The target is a bacterial integron gene cassette protein.

Target sequence: MSRDESQGGNKSMGKRIMRANHLNFGPVSARKETQVQKPFDALIAKGKAIDVTVLSGNHFPRGRVAIEASVYEQHVAWPNSAMRQHMIYLDEATRLNDVLRAAGDVTRHESPAEFVHRGIACDARTEKDIRHSFVLERFDDPDFTGWLIRQ

Starting minibinder sequence: GRRRRRRRRYRRRRLEAYYEELLRVRARLARIFFEFRRRIRRADRRDDDDDDDDDKRRRYKAQLAFLLRLRRKPREQERDLEEELKKLDD

Backbone model:
């Protein structure tokens, strides 16, 4: 355990100071120009999509993954009100994994790729699994591949 | 009365089923959390020194917050159910 060598931070301090000088000392307009947001990141920053990359590794080995907020609220989240109404516990992390698995199966299709997920929407009037149609959209960026799950 | 006893028995059975599921969920989230923290430590090793590292760290912190919210959910659900049982018992 002693050979992780995570103590190299002193060398990084010098370069971070130099980069902080680039980022922080410019006028306000210069900072606005350097902050052009990539389309994928803009969706996350505006709250229109939720970044779920940390839980996507089994189904999206590389890249970044996000889910449209409305899709997340209906098909992944399981609020206490839904639990009390139906007296059914559904696990949010498991529901998320199931959506990610279905989306991962179509990553090789042309974007936008339609896919089907069987599940229970949190506002559904029945406890029966039904088929829901979603779209997997690819965002190509020079620095990464982004994937958006939306309706 | 009789209706109150049936409702209490039904809710108790439901609570027991949810408790078993909550244990499974907590175990799964603990494994995911452990794996993610290991990934953060790897990213903190001598990788590089540029601004891309700062953006990566910010995204990792946001993802950790997301995981912590997911871990907190089962505890909130248990508390809600226990409160409902207390209402039934007076």
């Amino acid at each position: 355990m002693s050979r992780d060598e995570s103590q190299g931070g002193n060398k990084s301090m010098g370069k971070r100071i130099m980069r902080a000088n680039h980022l922080n000392f410019g006028p306000v307009s210069a900072r606005k120009e350097t902050q052009v947001q990539k389309p994928f990141d803009a969706l996350i920053a505006k709250g229109k999509a939720i970044d779920v990359t940390v839980l996507s590794g089994n189904h999206f080995p590389r890249g970044r993954v996000a889910i449209e907020a409305s899709v997340y609220e209906q098909h992944v989240a399981w609020p206490n009100s839904a639990m009390r109404q139906h007296m059914i516990y559904l696990d949010e992390a498991t529901r998320l994994n199931d959506v990610l698995r279905a989306a991962g199966d179509v990553t090789r299709h042309e974007s936008p790729a339609e896919f089907v997920h069987r599940g229970i929407a949190c506002d559904a009037r029945t406890e029966k699994d039904i088929r829901h149609s979603f779209v997997l959209e690819r965002f190509d960026d020079p620095d990464f591949t982004g994937w958006l799950i939306r309706q | 009365g009789r209706r109150r006893r049936r409702r209490r028995r039904y809710r108790r059975r439901r609570l027991e089923a949810y408790y078993e599921e909550l244990l499974r969920v907590r175990a799964r989230l603990a494994r995911i959390f452990f794996e993610f923290r290991r990934r953060i430590r790897r990213a903190d090793r001598r990788d590089d020194d540029d601004d891309d590292d700062d953006d990566k760290r910010r995204r990792y912190k946001a993802q950790l917050a997301f995981l912590l919210r997911l871990r907190r959910k089962p505890r909130e659900q248990e508390r809600d159910l226990e409160e409902e049982l207390k209402k039934l018992d007076d």

All structures and binding outcomes here are computational estimates, and none has been measured.

## Design 1

The binder mutations p.Arg46Tyr and p.Glu84Lys give a large predicted loss against the starting sequence, which remains the incumbent. Neither Arg46, in a loop, nor Glu84, in helix 2, has a consistent partner on the target beforehand. The mutant cannot be placed reliably on the target, so the contacts leave the loss unexplained.

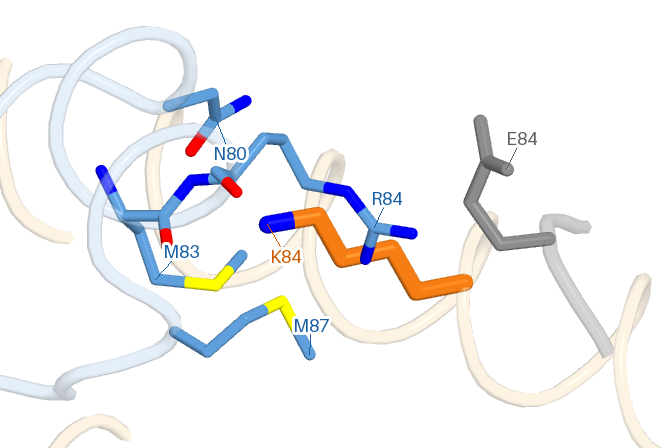
Binder p.Glu84Lys overlaid on the starting pose, with the old side chain gray, the new one orange and target Asn80, Met83, Arg84 and Met87 blue. These views use one predicted model apiece and draw its polar contacts as dashes; a bond that most other predictions lack is treated as absent in the text.

## Design 2

Combining p.Asp55Ser, p.Gln77Tyr, p.Arg79Glu and p.Asp80Ile, all in helix 2, brings a large predicted gain, and this design becomes the incumbent. Binder Gln77 only grazes target Trp78 and Met83, whereas Tyr77 rests against both, reaches Asp91 and hydrogen-bonds to the Trp78 backbone. Likewise, binder Ile80 replaces a marginal contact with packing against target Asn80, Met83 and Arg84.

Binder positions 55 and 79 make no lasting contact, so the likely benefit is nonpolar surface covering target Met83, although no mutation is tested alone. Elsewhere, binder Lys73 gains a hydrogen bond to target Asn80, while binder Gln63 loses its hydrogen bonds to the target backbone.

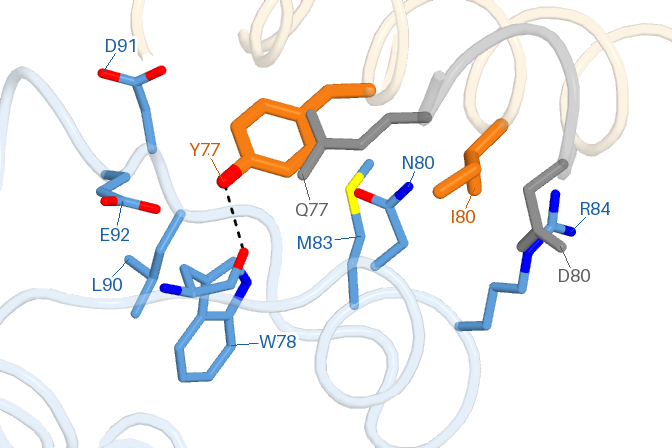
Binder p.Gln77Tyr and p.Asp80Ile with target Trp78, Asn80, Met83, Arg84 and Asp91.

## Design 3

With p.Leu22Val, p.Asp52Ser, p.Arg59Ala and p.Glu84Gln, the result is a predicted loss. Two like-charge pairings disappear, binder Asp52 with target Asp143 and binder Arg59 with target Arg64, which would ordinarily help. Binder Val22 meets target Tyr89, and binder Gln84 keeps the glutamate's contact with target Met87. However, the binder shifts, and its Leu29, Phe66 and Arg69 lose interactions with target Ala93, Val54 and Tyr72, respectively. That may outweigh the electrostatic relief.

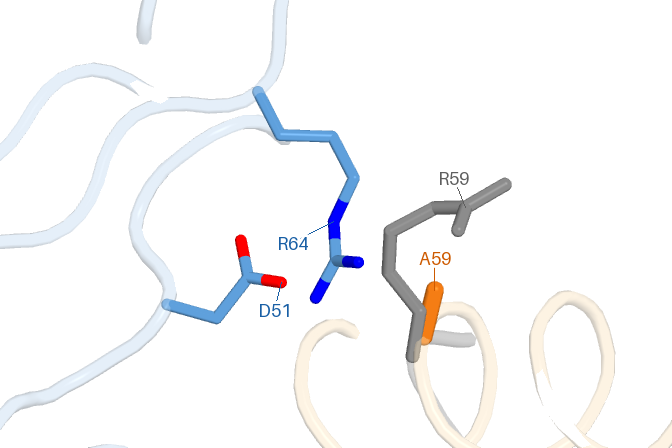
Binder p.Arg59Ala near target Asp51 and Arg64, with the old binder overlaid on the new pose.

## Design 4

The pair p.Arg3Ala and p.Glu84His yields a predicted gain, and both mutations join the incumbent. Binder Glu84 lies against target Met87, while His84 instead sits against target Arg84 and Tyr89 and hydrogen-bonds to the latter. A ring that offers both a flat face and polar nitrogens plausibly suits these neighbours. Binder position 3 has no regular partner, making histidine the likelier contributor, though the two effects are not separated.

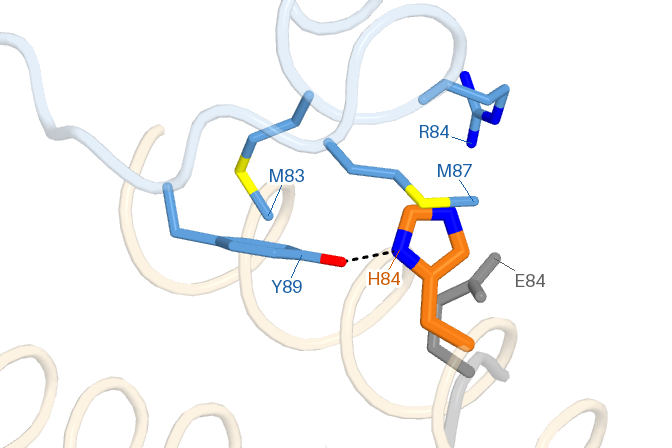
Binder p.Glu84His among target Met83, Arg84, Met87 and Tyr89.

## Design 5

Introducing p.Arg14Lys, p.Arg59Glu, p.Glu76Tyr and p.Glu83Asp leads to a predicted loss. Binder Lys14 preserves the salt bridge to target Glu127, and binder Glu59 forms a new one with target Arg64. Against this, the shorter binder Asp83 drops the salt bridge to target Arg84, and target Asn80 loses its hydrogen bonds to binder positions 73 and 76. These polar links along helix 2 may be worth more than the added charge pair.

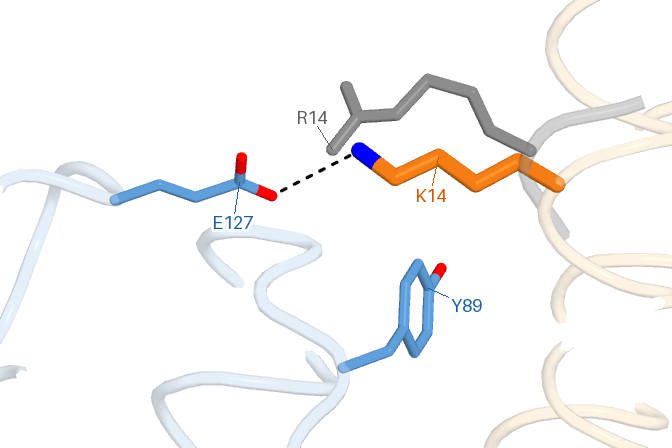
Binder p.Arg14Lys beside target Tyr89 and Glu127.

## Design 6

Together, p.Leu15Asn, p.Tyr18Asn, p.Ile32Ala and p.Asp51Gly produce a large predicted loss, with no dependable model of the complex. In the incumbent, binder Leu15 and Tyr18 cover target Tyr89, and Tyr18 also contacts target Met83 and hydrogen-bonds to the Leu90 backbone. Binder Ile32 lies on target Val54 and Leu55, while binder Asp51 has no steady partner. Smaller or more polar side chains probably strip helix 1 of much of its hydrophobic grip.

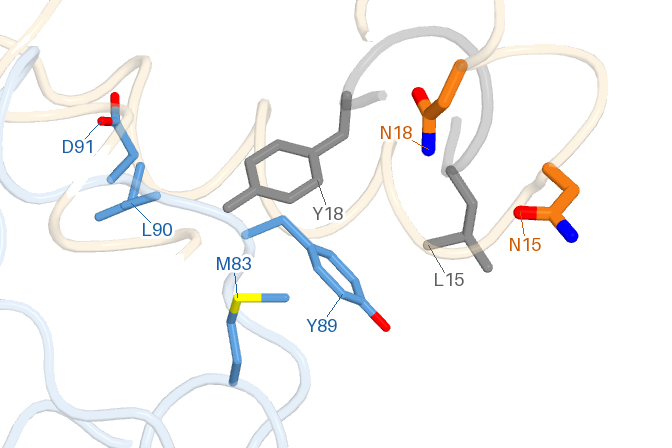
Binder p.Tyr18Asn and p.Leu15Asn overlaid on the incumbent pose near target Met83, Tyr89, Leu90 and Asp91.

## Design 7

For p.Ile32Met with p.Arg59Ala, a loss is predicted. Binder Met32 keeps target Leu55 but lets go of Val54, suggesting that branched isoleucine fits this patch better. Binder Ala59 removes the like charge beside target Arg64 but hardly reaches the surface. Hydrogen bonds from binder Arg28 to the target Ala93 backbone and from binder Arg69 to target Tyr72 also disappear.

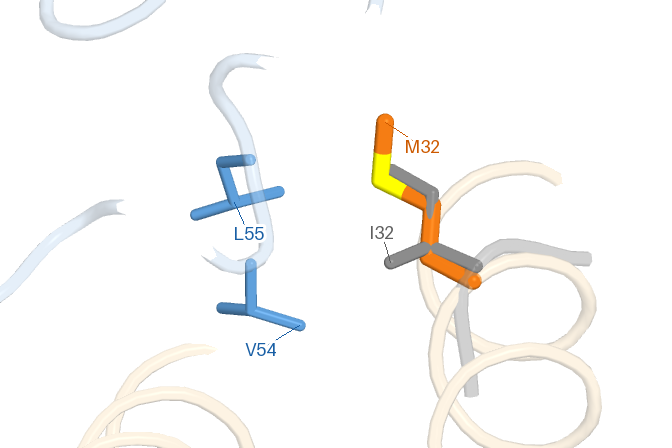
Binder p.Ile32Met with target Val54 and Leu55.

## Design 8

Pairing p.Arg7Lys with p.Arg69Tyr results in a large predicted loss. Binder Arg7 makes no sustained contact in the incumbent, but Arg69 forms a salt bridge with target Glu92 and a hydrogen bond with target Tyr72. Neutral tyrosine cannot supply that charge pair. This is the probable cause, although the mutant's placement is too uncertain to show new contacts.

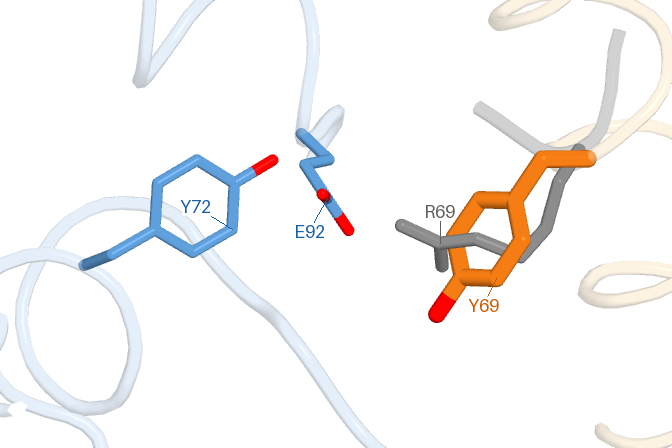
Binder p.Arg69Tyr beside target Tyr72 and Glu92.

## Design 9

Here p.Asp51Arg accompanies p.Arg69Tyr, and the predicted loss is again large. No trustworthy binding arrangement emerges. Since binder Asp51 does not steadily engage the target, suspicion falls on the removal of the arginine that links to target Tyr72 and Glu92.

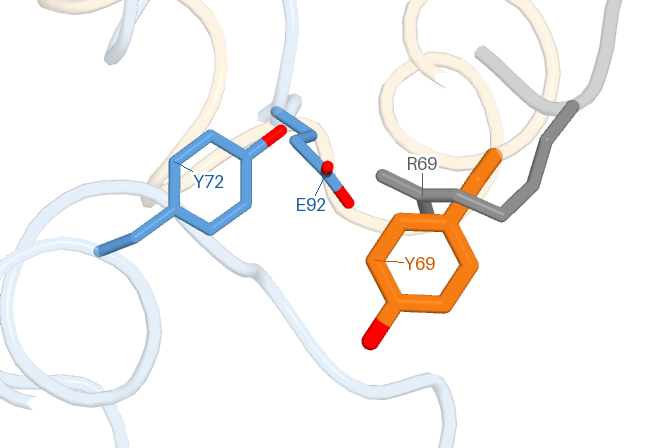
Binder p.Arg69Tyr overlaid on the incumbent pose with target Tyr72 and Glu92.

## Design 10

The set p.Arg14Trp, p.Leu29Tyr, p.Arg59His and p.Lys73Glu shows a large predicted loss and leaves the binder's position unresolved. It removes the charge that pairs binder Arg14 with target Glu127 and enlarges binder Leu29 where it meets target Ala93. It also reverses the charge of binder Lys73, which hydrogen-bonds to target Asn80. Any of these could outweigh reduced repulsion between binder position 59 and target Arg64.

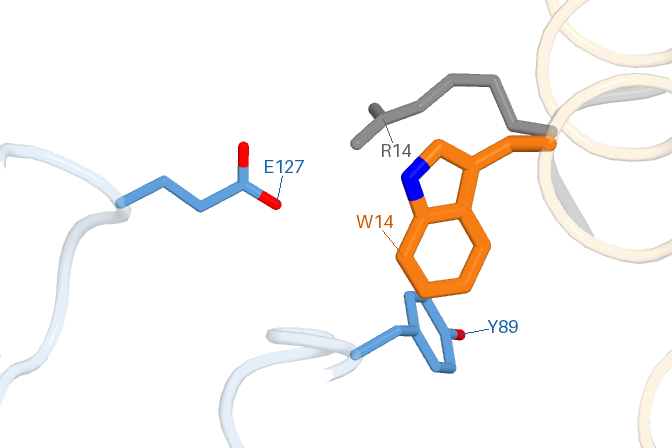
Binder p.Arg14Trp overlaid on the incumbent pose near target Tyr89 and Glu127.

## Design 11

When p.Lys56Glu is combined with p.Arg69Tyr, a large predicted loss follows, without a credible bound model. Binder Lys56 has no stable target contact to lose. Tyrosine at binder position 69 has now fared alike alongside three different peripheral mutations, which strongly suggests that the arginine matters, even though it is never changed alone.

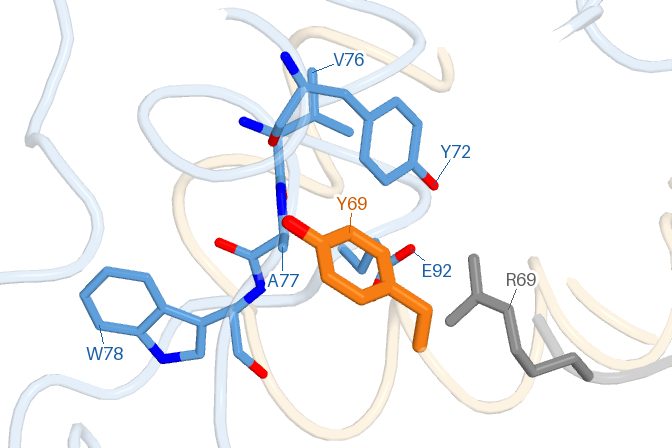
Binder p.Arg69Tyr overlaid on the incumbent pose among target Tyr72, Val76, Ala77, Trp78 and Glu92.

## Design 12

The mutations p.Arg8Leu and p.Asp48Arg leave predicted binding essentially unchanged, and the incumbent stays. Binder positions 8, in helix 1, and 48, in a loop, make no persistent target contact before or after, which may be why their charge changes are tolerated.

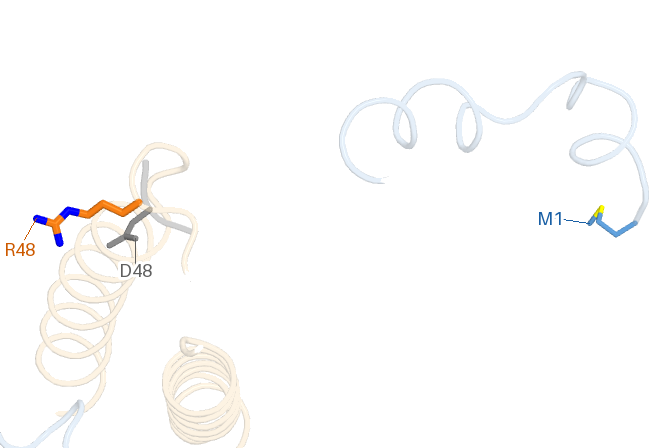
Binder p.Asp48Arg with target Met1.

## Design 13

Applying p.Leu15Glu, p.Phe36Gln, p.Phe66Met and p.Tyr77Phe causes a large predicted loss, and the complex cannot be modelled with confidence. The incumbent's Phe66 nestles among target Ile50, Val52, Leu55, Tyr72 and Leu96, a hydrophobic site that methionine may fill less well. Binder Phe77 lacks the tyrosine hydroxyl, the likely source of hydrogen bonds to the target backbone at Trp78 and Glu92. The other two mutations put polar groups where the binder covers target Tyr89 and Val54. Their individual costs cannot be told apart.

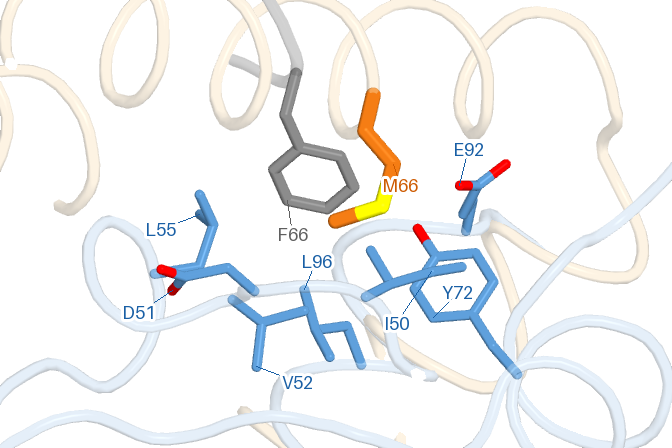
Binder p.Phe66Met overlaid on the incumbent pose among target Ile50, Val52, Leu55, Tyr72 and Leu96.

## Design 14

With p.Asp48Pro and p.Leu70Ala, the predicted loss is large and no convincing placement is found. Binder Leu70 fits against target Leu55, Glu92 and Ala93, so alanine probably leaves a gap. Binder Asp48 has no steady contact, but proline could distort its loop and share the blame.

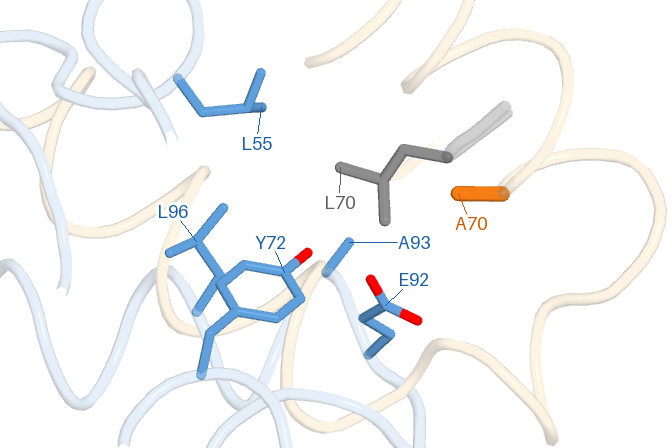
Binder p.Leu70Ala overlaid on the incumbent pose near target Leu55, Glu92 and Ala93.

## Design 15

The mutations p.Leu22Met and p.Leu67Met come out as a predicted loss. Binder Met22 settles against target Asp91, which leucine only brushes, and binder Met67 adds target Leu55 to its Val54 contact. Binder Leu81 also reaches target Tyr89. These added contacts do not account for the loss.

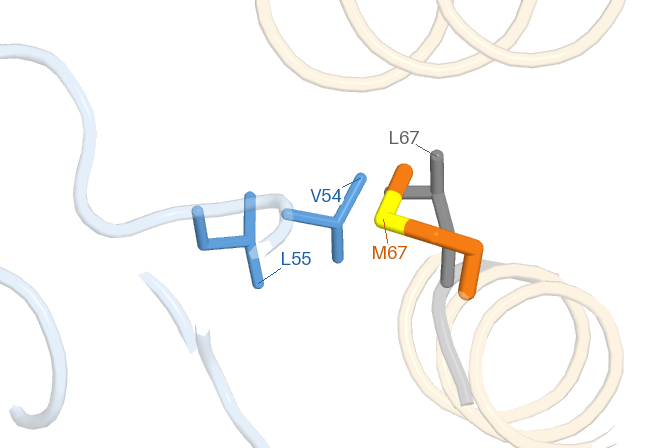
Binder p.Leu67Met beside target Val54 and Leu55.

## What the predictions favor

Design 4 is the best overall, with a large predicted gain over the start. It carries p.Arg3Ala, p.Asp55Ser, p.Gln77Tyr, p.Arg79Glu, p.Asp80Ile and p.Glu84His.

Final sequence: GRARRRRRRYRRRRLEAYYEELLRVRARLARIFFEFRRRIRRADRRDDDDDDDDSKRRRYKAQLAFLLRLRRKPREYEEILEEHLKKLDD

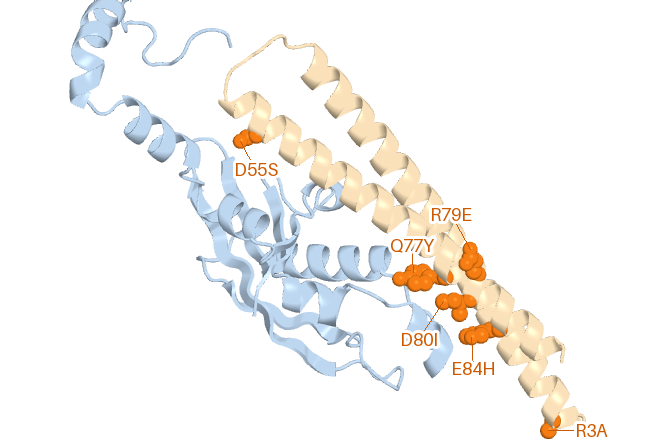
The final complex, with the target pale blue, the binder pale orange and side chains that differ from the start as orange spheres.

The predictions favor a binder that covers two target regions with sizeable hydrophobic or aromatic side chains. Binder Ile32, Phe36, Phe66, Leu67 and Leu70 occupy the area around target Val54 and Leu55. Binder Leu15, Tyr18, Tyr77, Ile80 and His84 cover the area around target Met83 and Tyr89, where both gains introduce a ring that can pack and hydrogen-bond.

Among polar residues, the best-supported preference is arginine at binder position 69, facing target Glu92 and Tyr72. More tentatively, the models favor keeping binder Lys73 and Glu76 for target Asn80, binder Glu83 for target Arg84, and a positive charge at binder position 14 for target Glu127.

They disfavor tyrosine at binder position 69 and designs that shrink the hydrophobic contacts or make them polar. Removing the like charge at binder Arg59 brings no predicted gain in any combination tried, and neither do the methionine replacements. Because every design changes several residues, each single-position preference remains an inference.